# Side-chain changes in a minibinder against a DUF1499 domain-containing protein

The starting design is a 76-residue helical minibinder that meets its target, a DUF1499 domain-containing protein from a Pseudomonadota bacterium, mainly through its third and fourth helices. All structures and binding effects described here are computed, not measured.

Target sequence: MTRIPPLVTHTIRPNYVCSQKDTSRFHYIDPLPCGEVPELTFARVRTELLQMPRTVILEATDEYLHVLCRSLIFRFPDDLKCLLCEREGVIHVGSSSRYGFYDLGVNRRRVDKLRRRLQAS

Starting binder sequence: QSLKERMEKAKKEMEANGEFEKEELSPEEKALFESLFNKALSQADEMEQFEEAKNFDPKQFIRNLIAEAKEDVADQ

Modelled complex:
Amino acid sequence: MTRIPPLVTHTIRPNYVCSQKDTSRFHYIDPLPCGEVPELTFARVRTELLQMPRTVILEATDEYLHVLCRSLIFRFPDDLKCLLCEREGVIHVGSSSRYGFYDLGVNRRRVDKLRRRLQAS
Amino acid sequence: QSLKERMEKAKKEMEANGEFEKEELSPEEKALFESLFNKALSQADEMEQFEEAKNFDPKQFIRNLIAEAKEDVADQ
Repeated sequence: MTRIPPLVTHTIRPNYVCSQKDTSRFHYIDPLPCGEVPELTFARVRTELLQMPRTVILEATDEYLHVLCRSLIFRFPDDLKCLLCEREGVIHVGSSSRYGFYDLGVNRRRVDKLRRRLQAS
Repeated sequence: QSLKERMEKAKKEMEANGEFEKEELSPEEKALFESLFNKALSQADEMEQFEEAKNFDPKQFIRNLIAEAKEDVADQ
């Protein structure tokens, strides 16, 4: 794949975070580090997400992951997408709610939980 | 009554009837719950404009926030 797909649709709603560079400062979140063995780290991202409650994989390749997630607060699903970018040495992430206006920080906290889990190896 | 007023009333009623004591929240869980509740209050007018607000149950929403706070703290 020679073009990086957008991980979220950009809106003014405070219901998503994204690590891609065209993301506003308000919605920005740091990407995940891909470590010395990027493929292994990306496989760990998949494993850690599946251990988190209420997640379902919609699509998974060696470089891309799309899962549906739900918080205990809201009935509608959130989309979490991860993209391995070996050239940049990171795993880009985007986590966004499908509906509503304000996610109460659910999407940011989800990415922060994933980051902590990857670090706790 | 606005959504904000209904949320505030529900919280006061649950505090008064001991429902928060039944949850046995740690100081960290309580702090996270309060943060989530205050964030929801600050956006209540915008939240009221969405279809979900038509069937909003303030006490159940508060219980969901408590559950989220417990899960988040446990994941730390």

Binder helix 3 and the loop after it lie along a target loop that carries F101, Y102 and L104. Helix 4 rests on a second target loop at L72 and I73, and its acidic residues E68, E71, D72 and D75 face the target's basic R54, R109, K113, R116 and R117. Each variant is compared with the parent sequence, meaning the best design up to that point. All mutations are in the binder.

## 1. L to F at position 32

Changing L to F at position 32 gives a predicted gain. L32, in helix 3, has no lasting contact with the target, whereas F32 lies against target R109. A flat ring is a good partner for arginine, which probably explains the benefit, although binder D72 stops packing on target K113. F32 enters the parent sequence.

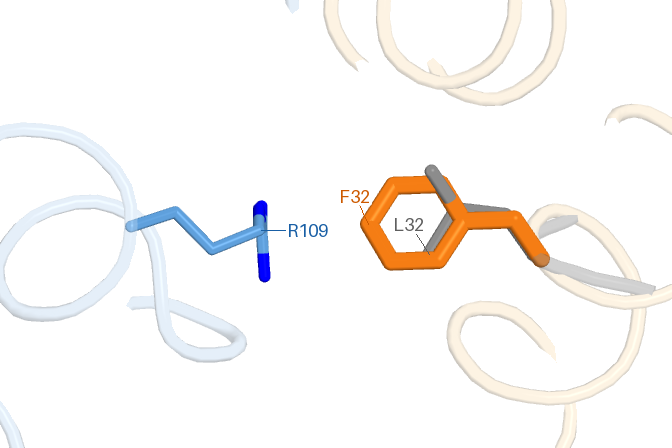
L to F at position 32 beside target R109, with the old side chain in gray, the new one in orange and target residues in blue. Each close-up shows one of several predicted models, with close polar atoms joined by dashes; the text goes by what most predictions agree on, which may be fewer bonds.

## 2. K to D at position 39

K to D at position 39 is predicted to weaken binding greatly. In the parent sequence, K39 extends from helix 3 to pack on target Y102. Aspartate is shorter and opposite in charge, but the variant cannot be placed reliably on the target, so the cause is uncertain. K39 stays.

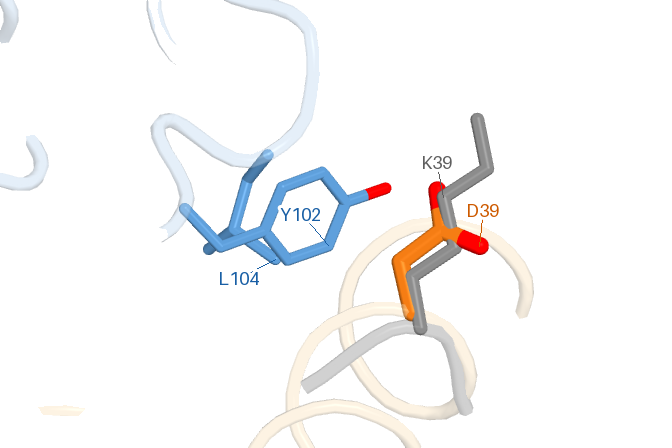
K to D at position 39, with the variant overlaid on the earlier pose near target Y102 and L104.

## 3. F to I at position 32

F to I at position 32 brings a large predicted loss. The contact with target R109 disappears, and helix 3 rearranges its packing: K39 moves from target Y102 to L104, M47 meets Y102, and E46 leaves F101. Binder F61 also leaves target I73. Since neither leucine nor isoleucine holds on to R109, the position seems to need the reach or shape of the ring. F32 is retained.

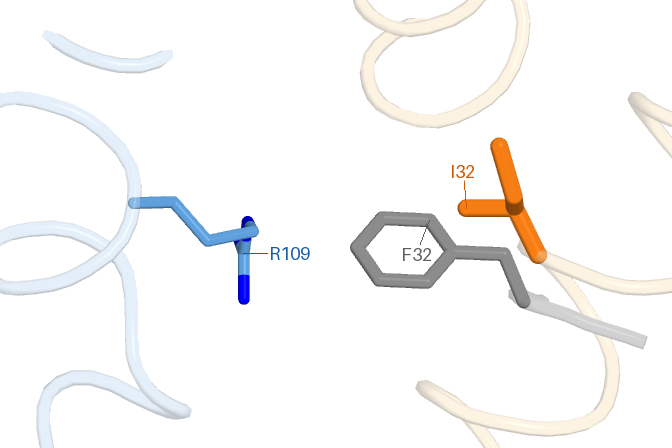
F to I at position 32, shown with target R109.

## 4. K to Y at position 39

With K to Y at position 39, predicted affinity is much lower. A ring might seem a natural partner for target Y102, which the lysine touches, yet no dependable pose emerges and there are no new contacts to interpret. The parent sequence is unchanged.

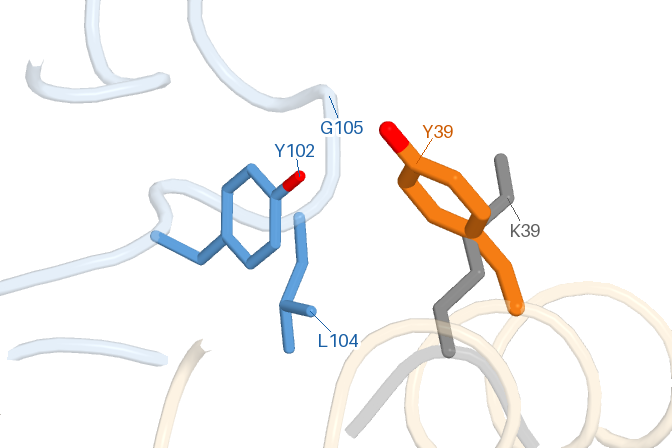
K to Y at position 39 near target Y102, L104 and G105.

## 5. D to L at position 75

D to L at position 75 is predicted to destabilize the complex. D75, at the end of helix 4, packs on target K113 and forms salt bridges with R116 and R117. Leucine instead touches target P53, and binder F61 loses contact with I73. The nonpolar contact apparently cannot repay the loss of charge pairing, and D75 is kept.

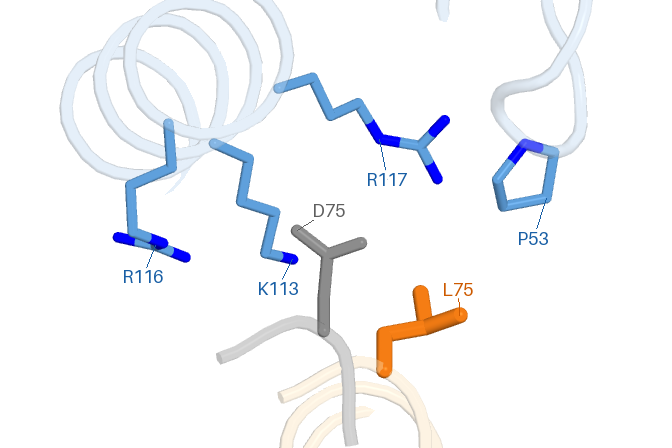
D to L at position 75 among target P53, K113, R116 and R117.

## 6. E to Y at position 68 and D to E at position 72

Together, E to Y at position 68 and D to E at position 72 are predicted to strengthen binding. In helix 4, E68 packs on target I73 and pairs with R109. Y68 spreads across target S71, I73, V106 and R109, and replaces the salt bridge with a hydrogen bond to R109. D72 pairs with both R109 and K113, while E72 pairs only with K113.

Binder D75 also gains a salt bridge with K113, and K39 leaves target Y102. Broader packing plausibly outweighs the lost charge pairs, but the two mutations cannot be credited separately. Both are carried forward.

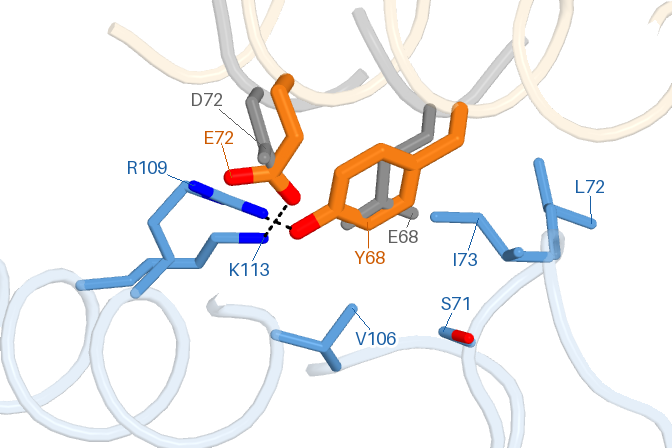
E to Y at position 68 and D to E at position 72, with target S71, L72, I73, V106, R109 and K113.

## 7. K to D at position 39

On this parent sequence, K to D at position 39 leaves predicted affinity about level. K39 now sits near the like charge of target R109, and D39 turns that into a salt bridge. The pose shifts: binder L36 meets R109, A40 meets Y102, and Q43 trades Y102 for target F26. Meanwhile F61 loses its packing on target I73, and N64 its hydrogen bond to that residue's backbone.

These changes may cancel, and K39 remains. The contrast with variant 2 shows how much a mutation's predicted effect can depend on the surrounding sequence.

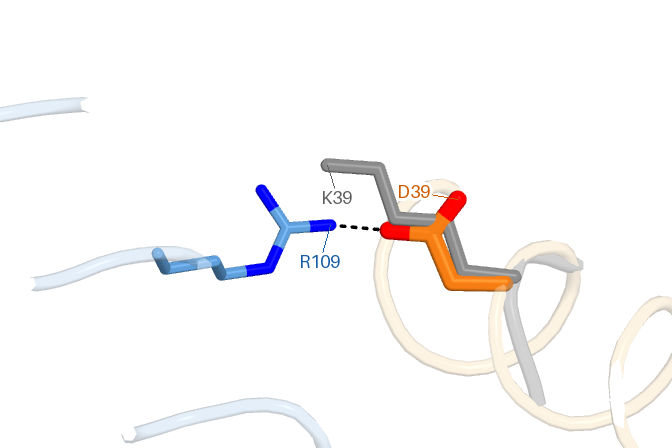
K to D at position 39 beside target R109, with the old binder overlaid on the new pose.

## 8. E to Q at position 71

A large predicted loss follows from E to Q at position 71. Both side chains pack on target L72 from helix 4, but the salt bridge with R54 becomes a neutral hydrogen bond. Nearby, binder Y68 moves from target S71 to L72, A67 leaves L72, and D75 loses its pairing with R117. Glutamine is nearly the same shape as glutamate, so the charge is probably what matters. E71 stays.

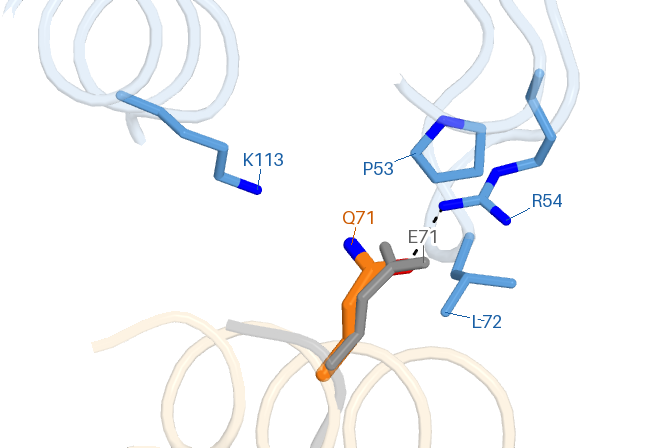
E to Q at position 71 with target P53, R54, L72 and K113.

## 9. Q to L at position 43 and N to E at position 64

Combining Q to L at position 43 with N to E at position 64 is predicted to destabilize the complex severely. Q43 in helix 3 packs on target Y102, while N64 in helix 4 touches L72 and I73 and hydrogen bonds to the I73 backbone. Glutamate lacks asparagine's ability to donate such a bond, but with no trustworthy pose neither mutation can be singled out. Both are dropped.

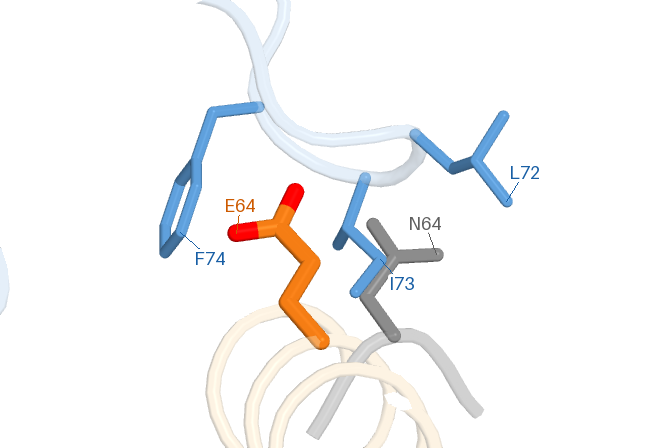
N to E at position 64 near target L72, I73 and F74.

## 10. F to H at position 50

Predicted affinity is higher with F to H at position 50, in the loop after helix 3. F50 packs on target R13 and F101. H50 keeps only F101, and binder E52 now forms a salt bridge with R13. The smaller, more polar ring may leave the arginine free to pair with that neighbor. H50 joins the parent sequence.

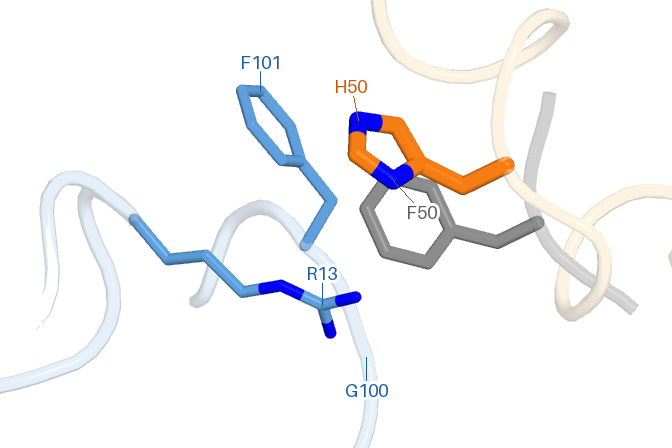
F to H at position 50 with target R13, G100 and F101.

## 11. E to V at position 46 and Y to Q at position 68

E to V at position 46 with Y to Q at position 68 is predicted to weaken binding sharply. V46 packs on target F101, as E46 does. Q68 keeps I73 and hydrogen bonds to the L72 backbone, but gives up the tyrosine's contacts with S71, V106 and R109. Binder E72 switches from K113 to R109, and E52 leaves R13 and G100.

Losing the broad tyrosine surface is a likely contributor, though the valine may share responsibility. Neither mutation is kept.

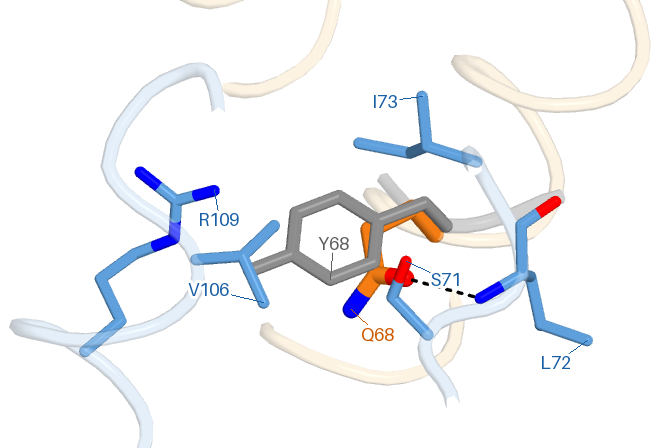
Y to Q at position 68 with target S71, L72, I73, V106 and R109.

## 12. K to I at position 39 and A to Q at position 67

The pairing of K to I at position 39 and A to Q at position 67 produces a large predicted loss. Isoleucine removes a positive charge near target R109, and glutamine adds bulk where A67 of helix 4 sits against target L72. Crowding is conceivable, but the modelled pose is too uncertain to show it. The parent sequence stands.

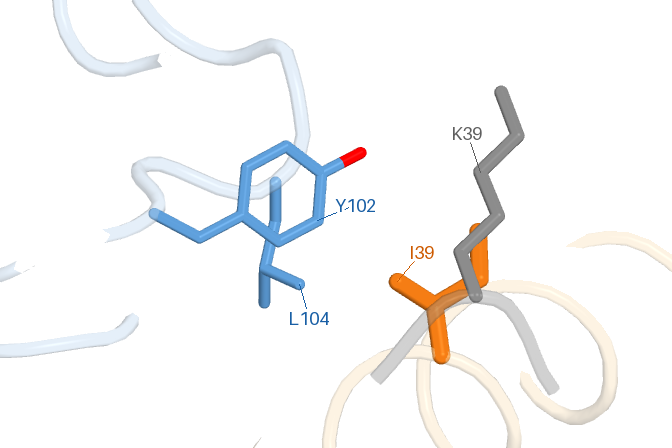
K to I at position 39 near target Y102 and L104.

## 13. Q to F at position 43 and H to D at position 50

Predicted affinity is far lower with Q to F at position 43 and H to D at position 50. F43 keeps the glutamine's contact with target Y102 and adds P14. D50 only grazes R13, G100 and F101, whereas H50 packs on F101, and binder E52 loses both R13 and G100. Removing the ring may loosen this binder loop, though the pair does not isolate that effect. The variant is set aside.

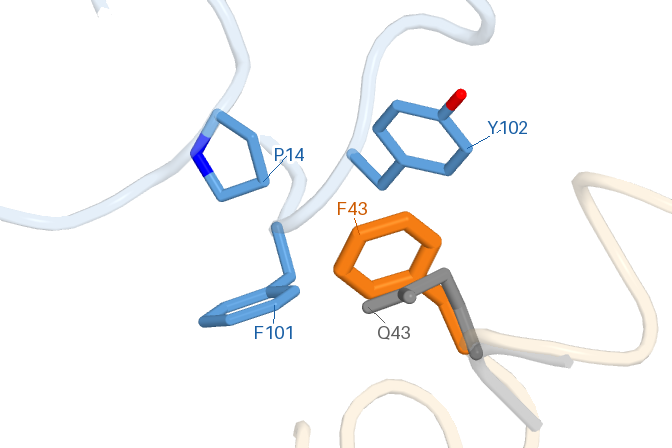
Q to F at position 43 with target P14, F101 and Y102.

## 14. Q to F at position 43 and E to Q at position 52

Q to F at position 43 alongside E to Q at position 52 is predicted to stabilize the complex. Where Q43 touches only target Y102, F43 packs on both F101 and Y102, adding to an aromatic cluster. In the loop, Q52 keeps the contact with target G100 and exchanges the R13 salt bridge for a hydrogen bond to the F101 backbone.

Either change could supply the gain, and both pass into the parent sequence. Because F43 is tolerated here, D50 becomes the likelier source of the loss in variant 13.

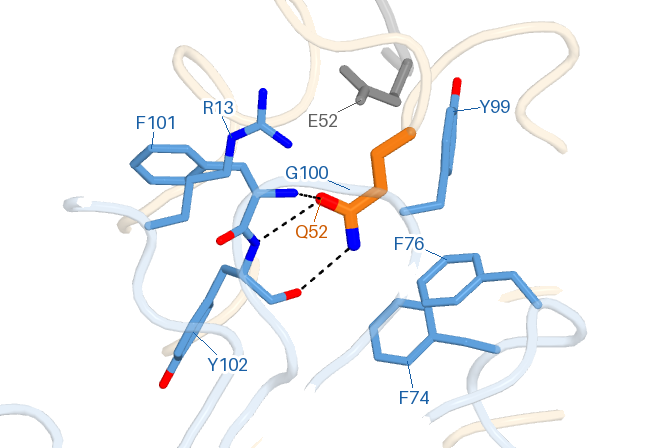
E to Q at position 52 with target R13, F74, F76 and Y99 to Y102.

## 15. Q to W at position 52 and D to R at position 75

Q to W at position 52 plus D to R at position 75 gives a steep predicted loss. Tryptophan is much bulkier than the glutamine that fits against target G100 and the F101 backbone. Arginine puts positive charge where D75 meets target K113, R116 and R117. Repulsion would be consistent with variant 5, but no reliable pose is available to apportion the loss. Neither is adopted.

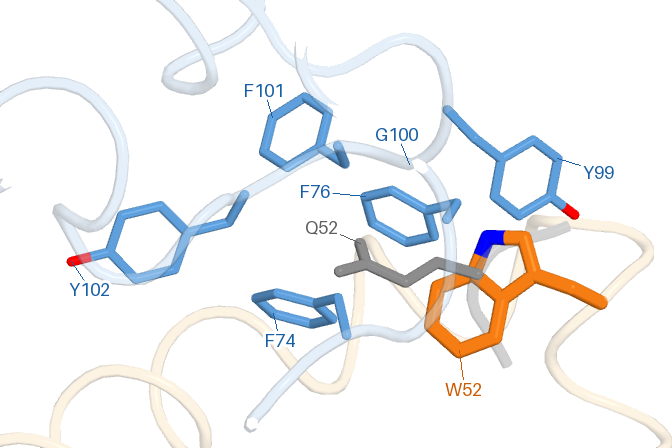
Q to W at position 52, with the variant overlaid on the earlier pose near target F74, F76 and Y99 to Y102.

## 16. K to D at position 39 and H to Y at position 50

K to D at position 39 with H to Y at position 50 makes little predicted difference. K39 packs on target Y102 again in this parent sequence, and D39 keeps that contact while adding a hydrogen bond to it. Y50 retains the histidine's packing on target F101 and also reaches R13. The extra contacts bring no evident benefit, so K39 and H50 remain.

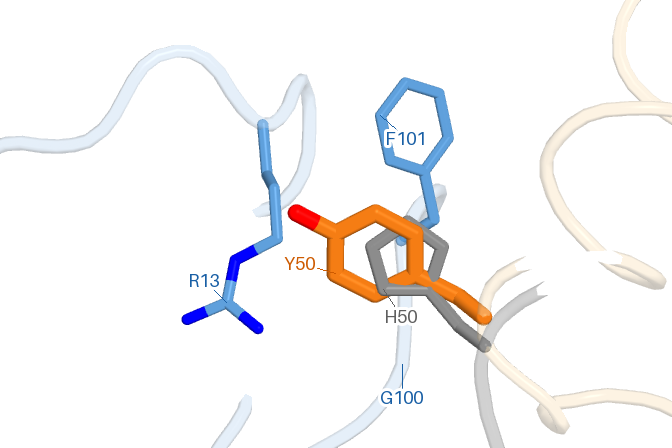
H to Y at position 50 with target R13, G100 and F101.

## 17. K to D at position 39

Alone, K to D at position 39 is again predicted to be roughly neutral. D39 packs on target Y102, as the lysine does, hydrogen bonds to it and also touches L104. The cost of stripping water from a carboxylate may offset these additions. Comparison with variant 16 suggests that tyrosine at position 50 is also close to neutral. K39 is retained.

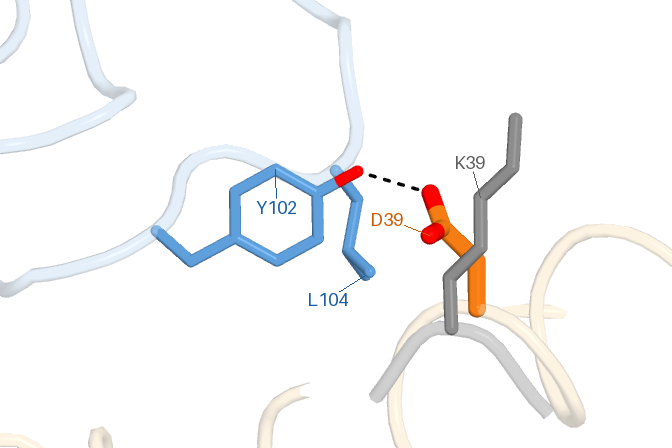
K to D at position 39 beside target Y102 and L104.

## The resulting design

The best design is variant 14, which carries F32, F43, H50, Q52, Y68 and E72. Its predicted affinity is far higher than that of the starting design, and its interface is modelled with confidence.

Final binder sequence: QSLKERMEKAKKEMEANGEFEKEELSPEEKAFFESLFNKALSFADEMEQHEQAKNFDPKQFIRNLIAYAKEEVADQ

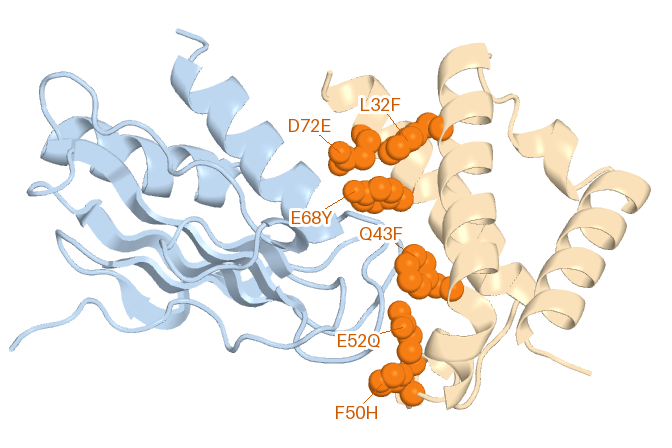
The final complex, with the target in pale blue, the binder in pale orange and side chains that differ from the start as orange spheres.

## What the target wants from a binder

The predictions favor aromatic side chains around target R109: phenylalanine at binder position 32, and tyrosine at 68, which also covers S71, I73 and V106. Along the target's G100 to Y102 loop, they favor F43 together with Q52, and a ring at position 50, where histidine outperforms phenylalanine and tyrosine appears comparable to histidine. Binder A40, F61, N64 and L65 complete the packing on target L104 and I73, with N64 also bonding to the I73 backbone.

At the end of helix 4, the predictions favor negative charge: E71 for target R54, E72 for K113, and D75 for R116 and R117. They argue against neutralizing position 71 or 75, and against isoleucine at 32 or tyrosine at 39. Lysine is the safer choice at 39, since aspartate is tolerated only in later backgrounds and offers no predicted gain. I39, L43, V46, D50, W52, E64, Q67, Q68 and R75 all call for caution, although each appears only in a double mutant with a large predicted loss.